Biochemist: The target is a lipoyl-binding domain-containing protein from Alphaproteobacteria.

Target sequence: MVEIRISSDLWDANVNPEGIIANWFYPDGSAVAAGATITELMVEKTTFDITAPSAGILHIAVPKDGVVKPGMVVGTIDAA

Starting antibody Fv, numbered sequentially along each chain: VH: QITLKESGPTLVKPTQTLTLTCTFSGFSLSTGFGAASWIRQPPGKALEWLASILALGSKKYNPSLKSRLTVTKDTSKNQVVLTMTNMDPVDTATYYCARRYVMDSDYWGQGTLVTVSS VL: DIQMTQSPSSLSTSVGDRVTITCRASQDIYYDLAWYQQKPGKAPKLLIYDIYIRASGVASRFSGSGSGTDFTFTISSLQPEDVATYFCQQYYGGQYTFGQGTKLEIK

Modelled complex:
């Protein structure tokens, strides 16, 4: 199991405390390849693409429109 | 595809101000890029982080050097600029710009050696 | 303020051997730990990030482990091309600190 983690330095939480999940490009339970763009975050009109850290089966923990912060886990990938 | 290139003087006299420019190709600084950072390495020595600028504009500085450092971002030129004041021979190092991306890769320029001597 | 203590400072071993390098953070850095490889005259290359995650294109013999303040980098079977200096780096809170490096040589 590999965690999909938002890097703690992706944005400054002291300036912008929260972002949102703008989109998931793959359904929960689907197979993803390593490096595939799987979700997109939005913070103050800026978007950040998040890629799969490994290949495997995607499990979504924070759904579309869910609130996110730097350092937060948004899903997991189970290796095949 | 994504490349970073440092440019600026390679020889600087003591007390002068160093200005280095990092030019990004293959993506736009107007998007979410994580952090753009300046790191230096004296010959044969460890890496030393200098400064970072985040996609949303926050700036972070090495506390021991903060009074000498300024980092700025120019999205229209796709550049990040470092200014370091009051250069001294101990500041002789290879200066790198780097981009930390969220996922499985980062990007580093090839580095530029800056020699500080009279 | 976060200090990274890396050991050993140098290591000489044989092709095929298991290599272990450690870093200790002066405070909890959660998952914000990376390992870099640097060959002479080259920029550092990211091998491992978020403690465990291999960067794209990095061979499976490279791995990372640890938690909190104590972290380990492992090469399961040393290859000739692995001769380099290795650095840990923390990135907790947007300030970066590198370990002093471990120079790895082959006997």
């Amino acid at each position: 199991m590999v965690e999909i983690r938002i890097s703690s330095d992706l944005w400054d939480a002291n300036v912008n405390p929260e972002g949102i999940i703008a989109n998931w490009f793959y359904p929960d339970g689907s197979a993803v390849a390593a490096g595939a763009t799987i979700t997109e975050l939005m913070v103050e009109k800026t978007t950040f693409d998040i890629t799969a850290p490994s290949a495997g089966i995607l499990h979504i923990a924070v759904p579309k429109d869910g609130v996110v912060k730097p350092g937060m886990v948004v899903g997991t990938i189970d290796a095949a | 595809q994504i490349t970073l290139k440092e440019s600026g003087p390679t020889l600087v006299k003591p007390t002068q101000t160093l200005t280095l420019t990092c030019t990004f190709s293959g993506f736009s600084l107007s998007t979410g890029f994580g952090a753009a950072s300046w790191i230096r390495q004296p010959p044969g020595k460890a890496l030393e982080w200098l400064a970072s600028i985040l996609a949303l504009g926050s700036k972070k500085y090495n506390p021991s050097l903060k009074s000498r450092l300024t980092v700025t971002k120019d999205t229209s030129k796709n550049q990040v600029v470092l200014t370091m004041t009051n250069m001294d021979p101990v500041d002789t190092a290879t200066y790198y710009c780097a981009r930390r991306y969220v996922m499985d890769s980062d990007y580093w320029g090839q580095g530029t050696l800056v020699t500080v001597s009279s | 303020d976060i200090q990274m203590t890396q050991s050993p400072s140098s290591l000489s071993t044989s092709v095929g051997d298991r290599v272990t390098i450690t870093c200790r953070a002066s405070q909890d850095i959660y998952y914000d730990l990376a390992w870099y490889q640097q060959k002479p005259g080259k920029a550092p290359k990211l091998l491992i990030y978020d403690i465990y995650i291999r960067a794209s294109g990095v061979a499976s013999r490279f791995s990372g482990s640890g938690s909190g303040t104590d972290f380990t980098f492992t090469i399961s079977s040393l290859q000739p091309e692995d001769v380099a200096t290795y650095f840990c780096q923390q990135y907790y809170g947007g300030q970066y600190t590198f370990g002093q490096g471990t120079k790895l040589e082959i006997k």

Structural biologist: All the structures and binding effects we discuss are computed predictions, not experimental measurements.

Biochemist: With H: marking the heavy chain, L: the light chain and no prefix the target, what do H:L54F, L:I53L, L:Y92L and L:Y96S do?

Structural biologist: Predicted binding is reduced. Neither the start nor this mutant can be placed reliably on the target, so contacts cannot explain the difference. The start remains the working design.

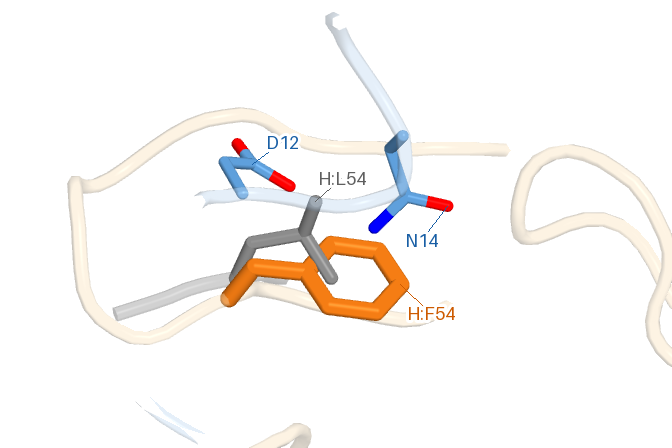
H:L54F near target Asp12 and Asn14, with the old binder laid onto the new pose, the old side chain gray, the new one orange and target residues blue. Only one of the repeated predictions is pictured each time, with dashes for its possible hydrogen bonds; the text follows the consensus of the predictions, so the two can differ.

Biochemist: What about H:F33K with L:G93N?

Structural biologist: Computed binding goes up, and both mutations are kept. A defined pose appears, in which H:Lys33 in CDR-H1 hydrogen-bonds to the backbone of Thr47, something a phenylalanine side chain cannot do. L:Asn93 has no consistent contact, so the lysine is the likelier contributor, though neither is tested alone.

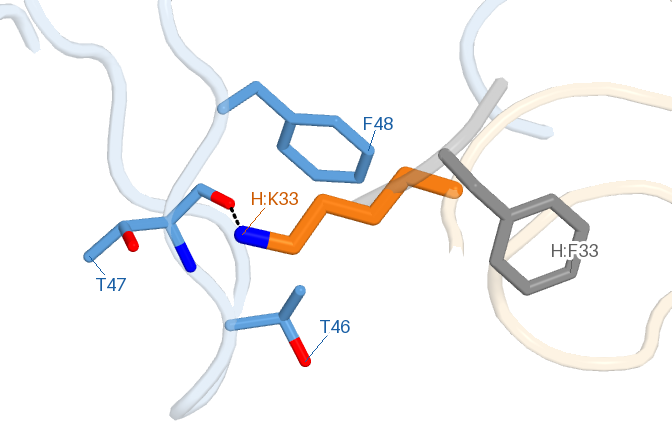
H:F33K beside target Thr46, Thr47 and Phe48.

Biochemist: And H:A35L, H:L54F, H:Y101R and L:Y92L?

Structural biologist: Predicted binding is improved, making this the working design. H:Leu35 reaches Asp9, where alanine had no regular partner. H:Phe54 in CDR-H2 keeps leucine's contacts with Trp11 and Asp12 and adds Asp9. The larger side chains may fit this target loop more closely, although H:Leu56 loses its contact with Trp11. H:101 and L:92 do not engage the target consistently before or after.

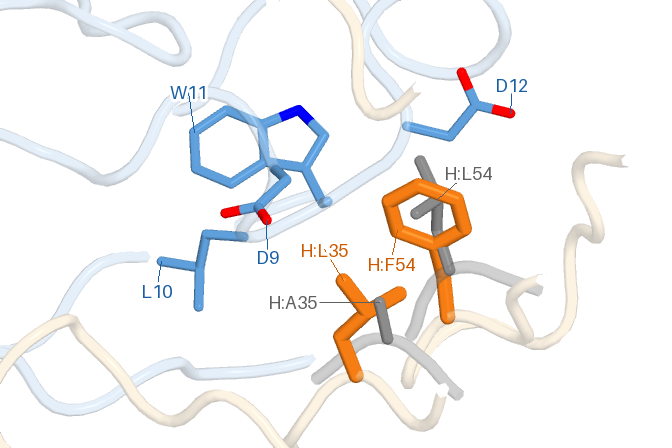
H:L54F and H:A35L with target Asp9, Leu10, Trp11 and Asp12.

Biochemist: How do L:Y49M and L:D50W fare?

Structural biologist: Computed binding goes down, so neither is kept. The framework residue L:Tyr49 only grazes Pro53, but L:Asp50 forms a salt bridge with Arg5. Tryptophan cannot supply that negative charge, a plausible cause, though the mutant's pose is uncertain.

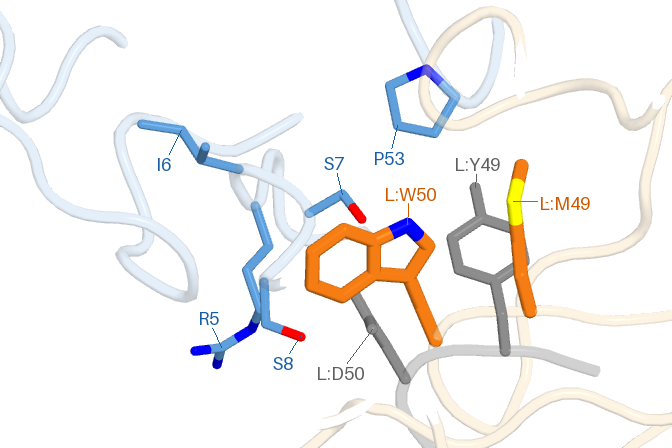
L:D50W and L:Y49M near target Arg5 and Pro53.

Biochemist: What happens with H:V102Q, L:Y30G and L:Y96S?

Structural biologist: Predicted binding is improved, and all three carry forward. Valine made no stable contact, whereas H:Gln102 in CDR-H3 hydrogen-bonds to the Arg5 backbone and lies against Ser7 and Ile50. An amide seems to suit the accessible backbone here. L:30 has no steady partner either way, and L:Ser96 gives up tyrosine's hydrogen bond and packing with Asp9. Elsewhere, L:Tyr52 gains a hydrogen bond to the Glu3 backbone, while H:Lys33 loses a hydrogen bond and packing with Thr47.

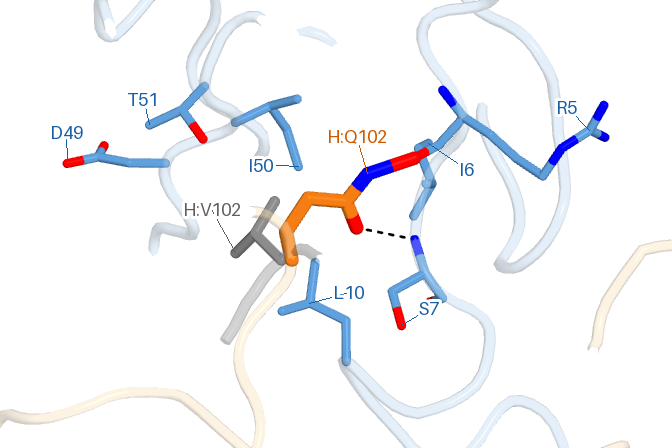
H:V102Q among target Arg5, Ser7, Asp49, Ile50 and Thr51.

Biochemist: What about H:F54H, L:Y31L and L:Y91V?

Structural biologist: Computed binding goes down sharply, and the working design stands. In it, H:Phe54 covers Asp9, Trp11 and Asp12, L:Tyr31 rests against Arg5, and L:Tyr91 brushes Ser8. A more polar ring and two smaller aliphatic side chains may weaken that packing, but the mutant has no dependable pose to confirm it.

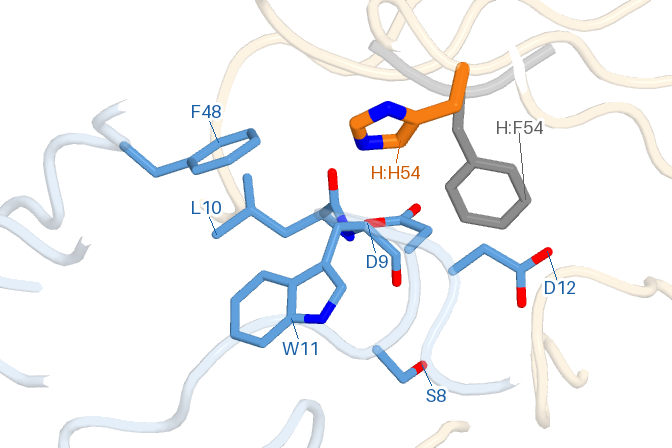
H:F54H near target Asp9, Trp11 and Asp12, with the mutant laid onto the earlier design's pose.

Biochemist: And H:S30A with H:R101Y?

Structural biologist: Predicted binding is improved, and both are adopted. Unlike the arginine, H:Tyr101 packs against Leu10 and hydrogen-bonds to the Asp49 backbone. H:30 makes no consistent contact in either form. This restores the original tyrosine, which earlier had no stable partner, so its usefulness probably depends on the surrounding residues.

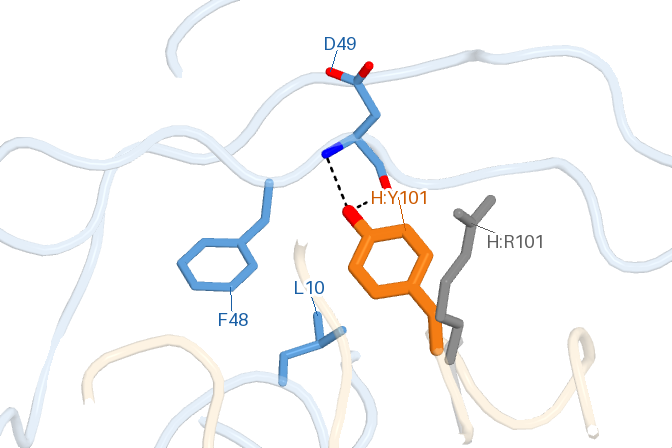
H:R101Y beside target Leu10, Phe48 and Asp49.

Biochemist: What do H:K33F, H:F54G, H:Q102S and H:D104N do together?

Structural biologist: Predicted binding is greatly reduced, and the mutant, whose placement is unclear, is set aside. In the working design, H:Lys33 lies along Thr46 and Phe48 and bonds to the Thr47 backbone. H:Gln102 now hydrogen-bonds to Asp49 and Thr51 while touching Ile50, and H:Asp104 just reaches Thr51. Serine may be too short for those bonds, and glycine removes the H:Phe54 ring entirely, but no single cause is isolated.

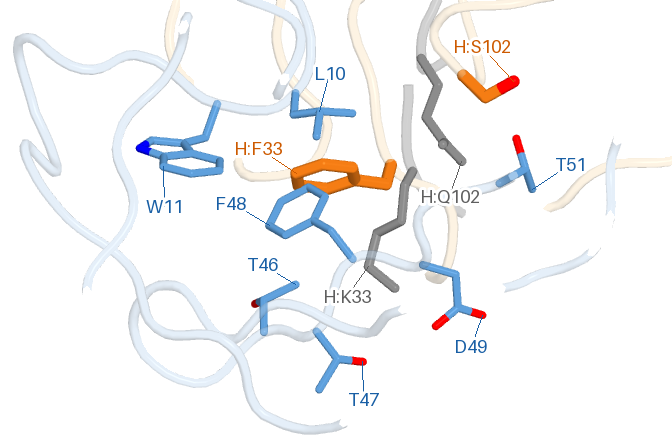
H:K33F and H:Q102S near target Thr46 to Asp49 and Thr51, with the mutant laid onto the earlier design's pose.

Biochemist: And H:K33F paired with H:Q102Y?

Structural biologist: Computed binding goes down steeply, so both are dropped. H:Phe33 retains none of lysine's contacts. H:Tyr102 keeps the bond to the Asp49 backbone and packs against Leu10, Phe48 and Asp49, but lets go of Ile50 and Thr51. H:Leu35 gains a backbone-to-backbone bond with Asp9, and H:Phe54 reaches Leu10, yet these additions apparently cannot offset the losses.

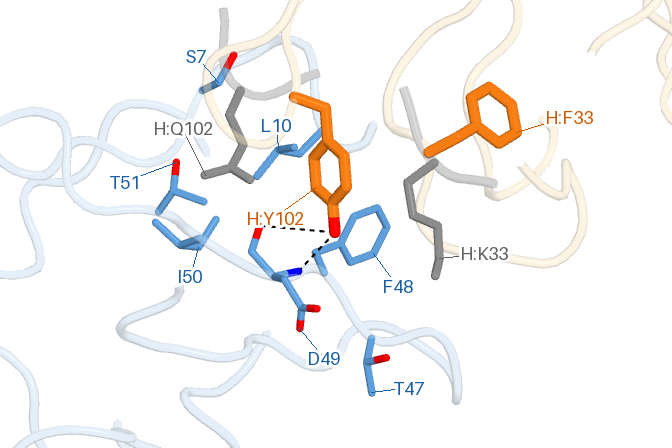
H:Q102Y and H:K33F with target Leu10 and Thr47 to Thr51.

Biochemist: How about H:A55S, H:Q102N and H:M103G?

Structural biologist: Computed binding goes up, giving a new working design. H:Asn102 loses the Ile50 and Thr51 contacts but still bonds to the Asp49 backbone. Its own backbone and that of H:Gly103 now hydrogen-bond to Asp9, replacing methionine's packing there. The shorter amide and flexible glycine may let the loop settle around the aspartate. H:Ser55 touches Phe48 as alanine did.

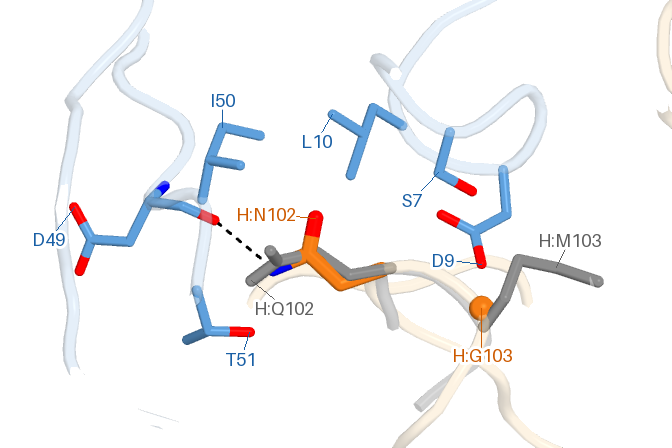
H:Q102N and H:M103G near target Asp9, Asp49, Ile50 and Thr51.

Biochemist: What comes of H:F54W, H:L56F and H:Y101N?

Structural biologist: Predicted binding is strongly reduced, and none is retained. H:Phe54 sits on the Asp9 to Asp12 loop and H:Leu56 against Val43, Thr46 and Phe48, where larger side chains may not fit. Asparagine probably cannot span Leu10 and Asp49 as H:Tyr101 does. Without a trustworthy mutant pose, these remain inferences.

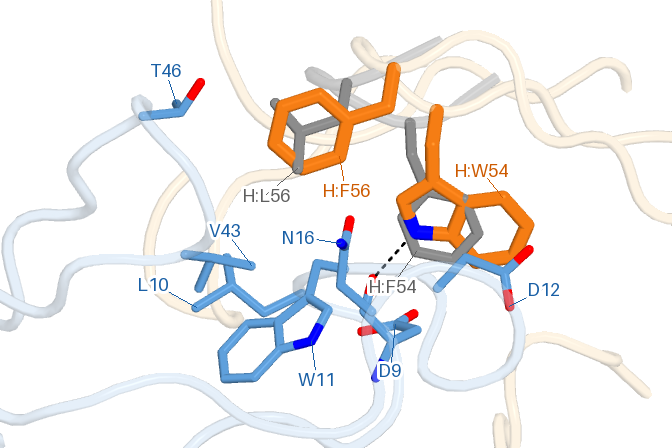
H:L56F and H:F54W near target Asp9, Trp11, Asp12, Val43 and Thr46.

Biochemist: What about H:G34K, L:D32L and L:I53R?

Structural biologist: Computed binding goes down a long way, leaving the working design as it is. H:Gly34 lightly touches Asp9, L:Asp32 hydrogen-bonds to Ser8, and L:Ile53 rests on Pro53. Leucine's side chain cannot make that bond, and arginine puts charge at a nonpolar contact. Either could matter, but the new contacts are unresolved.

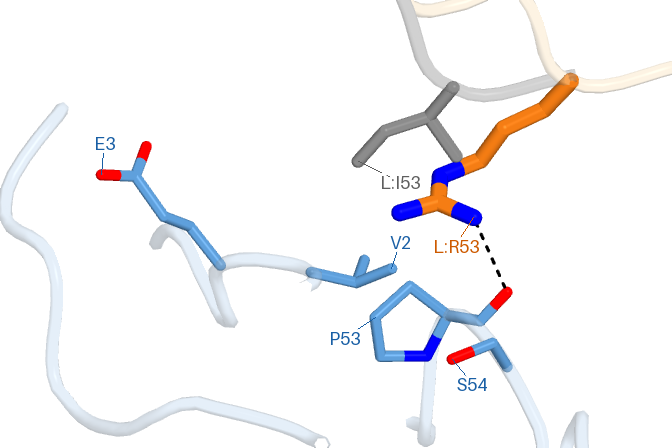
L:I53R beside target Val2, Glu3, Pro53 and Ser54.

Biochemist: And H:S55N, H:S58R and L:Y49R?

Structural biologist: Predicted binding is much reduced, so these are discarded. H:Ser55 lies against Phe48, H:Ser58 packs and hydrogen-bonds with Asp12, and L:Tyr49 skims Pro53. Arginine might seem a good partner for Asp12, but these close contacts may favor small residues. The mutant's pose is too uncertain to tell.

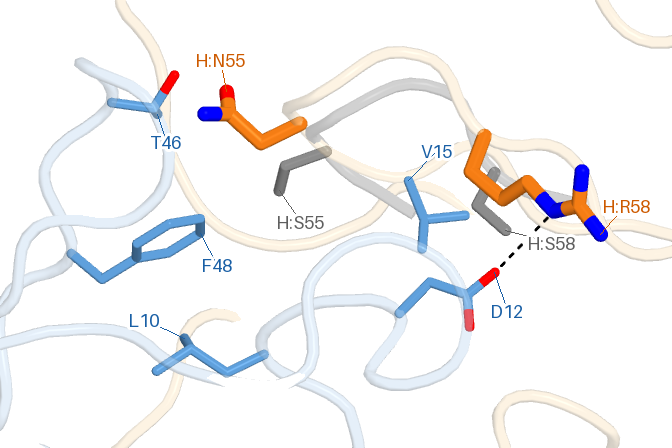
H:S58R and H:S55N near target Asp12 and Phe48.

Biochemist: How do H:K33V, H:G34K, H:L56Y and L:Y52H fare?

Structural biologist: Computed binding goes down markedly, no reliable pose emerges, and nothing carries forward. H:Lys33 and H:Leu56 both cover Thr46 and Phe48, while L:Tyr52 touches Val2 and hydrogen-bonds to the backbone and side chain of Glu3. The mutations may disturb both patches, and lysine may crowd the spot where H:Gly34 approaches Asp9.

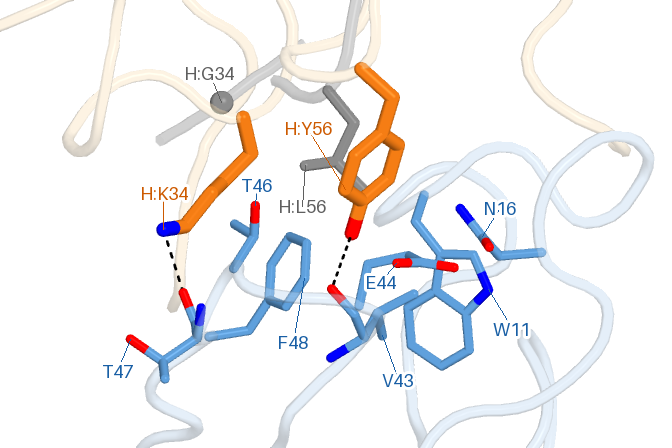
H:L56Y and H:G34K with target Trp11, Val43, Thr46 and Phe48.

Biochemist: What happens with H:F54M, H:Y101R and H:N102W?

Structural biologist: Predicted binding is reduced, and the working design stays. H:Met54 keeps phenylalanine's partners, but H:Arg101 trades Leu10 and Asp49 for a glancing touch on Thr51. H:Trp102 packs against Ser7 and Leu10 without the hydrogen bonds to Asp9 and Asp49. The L:Tyr91 backbone gains a bond to Ser8, while H:Leu35 loses its Asp9 packing and L:Tyr52 a bond to Glu3. Bulk seems a poor substitute for the CDR-H3 hydrogen bonds.

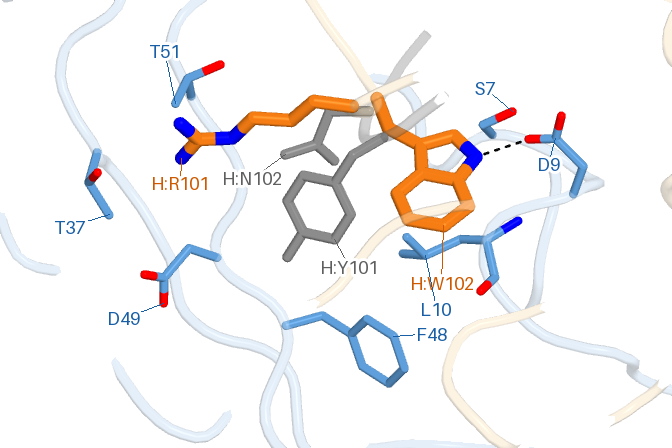
H:N102W and H:Y101R among target Ser7, Asp9, Leu10, Asp49 and Thr51.

Biochemist: Which design is best overall?

Structural biologist: The one carrying H:S30A, H:F33K, H:A35L, H:L54F, H:A55S, H:V102N, H:M103G, L:Y30G, L:Y92L, L:G93N and L:Y96S. Its predicted binding is greatly improved over the start, and its interface is modelled with confidence.

Its sequence: VH: QITLKESGPTLVKPTQTLTLTCTFSGFSLATGKGLASWIRQPPGKALEWLASIFSLGSKKYNPSLKSRLTVTKDTSKNQVVLTMTNMDPVDTATYYCARRYNGDSDYWGQGTLVTVSS VL: DIQMTQSPSSLSTSVGDRVTITCRASQDIGYDLAWYQQKPGKAPKLLIYDIYIRASGVASRFSGSGSGTDFTFTISSLQPEDVATYFCQQYLNGQSTFGQGTKLEIK

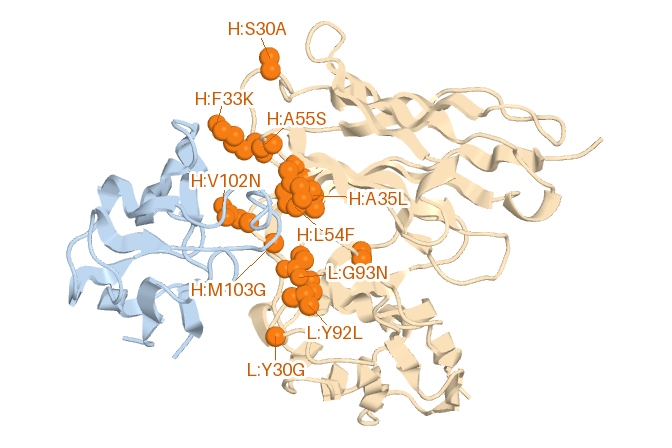
The whole final complex, with the target pale blue, the binder pale orange and side chains that differ from the start as orange spheres.

Biochemist: So what does this target want from a binder?

Structural biologist: The predictions favor surrounding the Asp9 to Asp12 loop with both packing and polar partners. Hydrophobic H:Leu35 and H:Phe54 supply the packing, positive H:Arg100 and H:Lys60 form salt bridges with Asp9 and Asp12 respectively, and small H:Ser58 hydrogen-bonds to Asp12. In CDR-H3, they favor aromatic H:Tyr101, the short amide of H:Asn102 and flexible H:Gly103, which together link Asp9 and Leu10 to the Asp49 backbone.

Around Phe48, the preferred set is long H:Lys33, small H:Ser55 and aliphatic H:Leu56. The light chain adds L:Tyr31 on Arg5, polar L:Asp32 on Ser8, L:Tyr52 on Val2 and Glu3, and nonpolar L:Ile53 on Pro53.

The predictions disfavor large rings at H:56 or H:102, lysine at H:34, arginine at H:58, L:49 or L:53, and hydrophobic replacements for H:Lys33, L:Asp32 or L:Asp50. Since every mutant combines mutations, each single-position preference is an inference.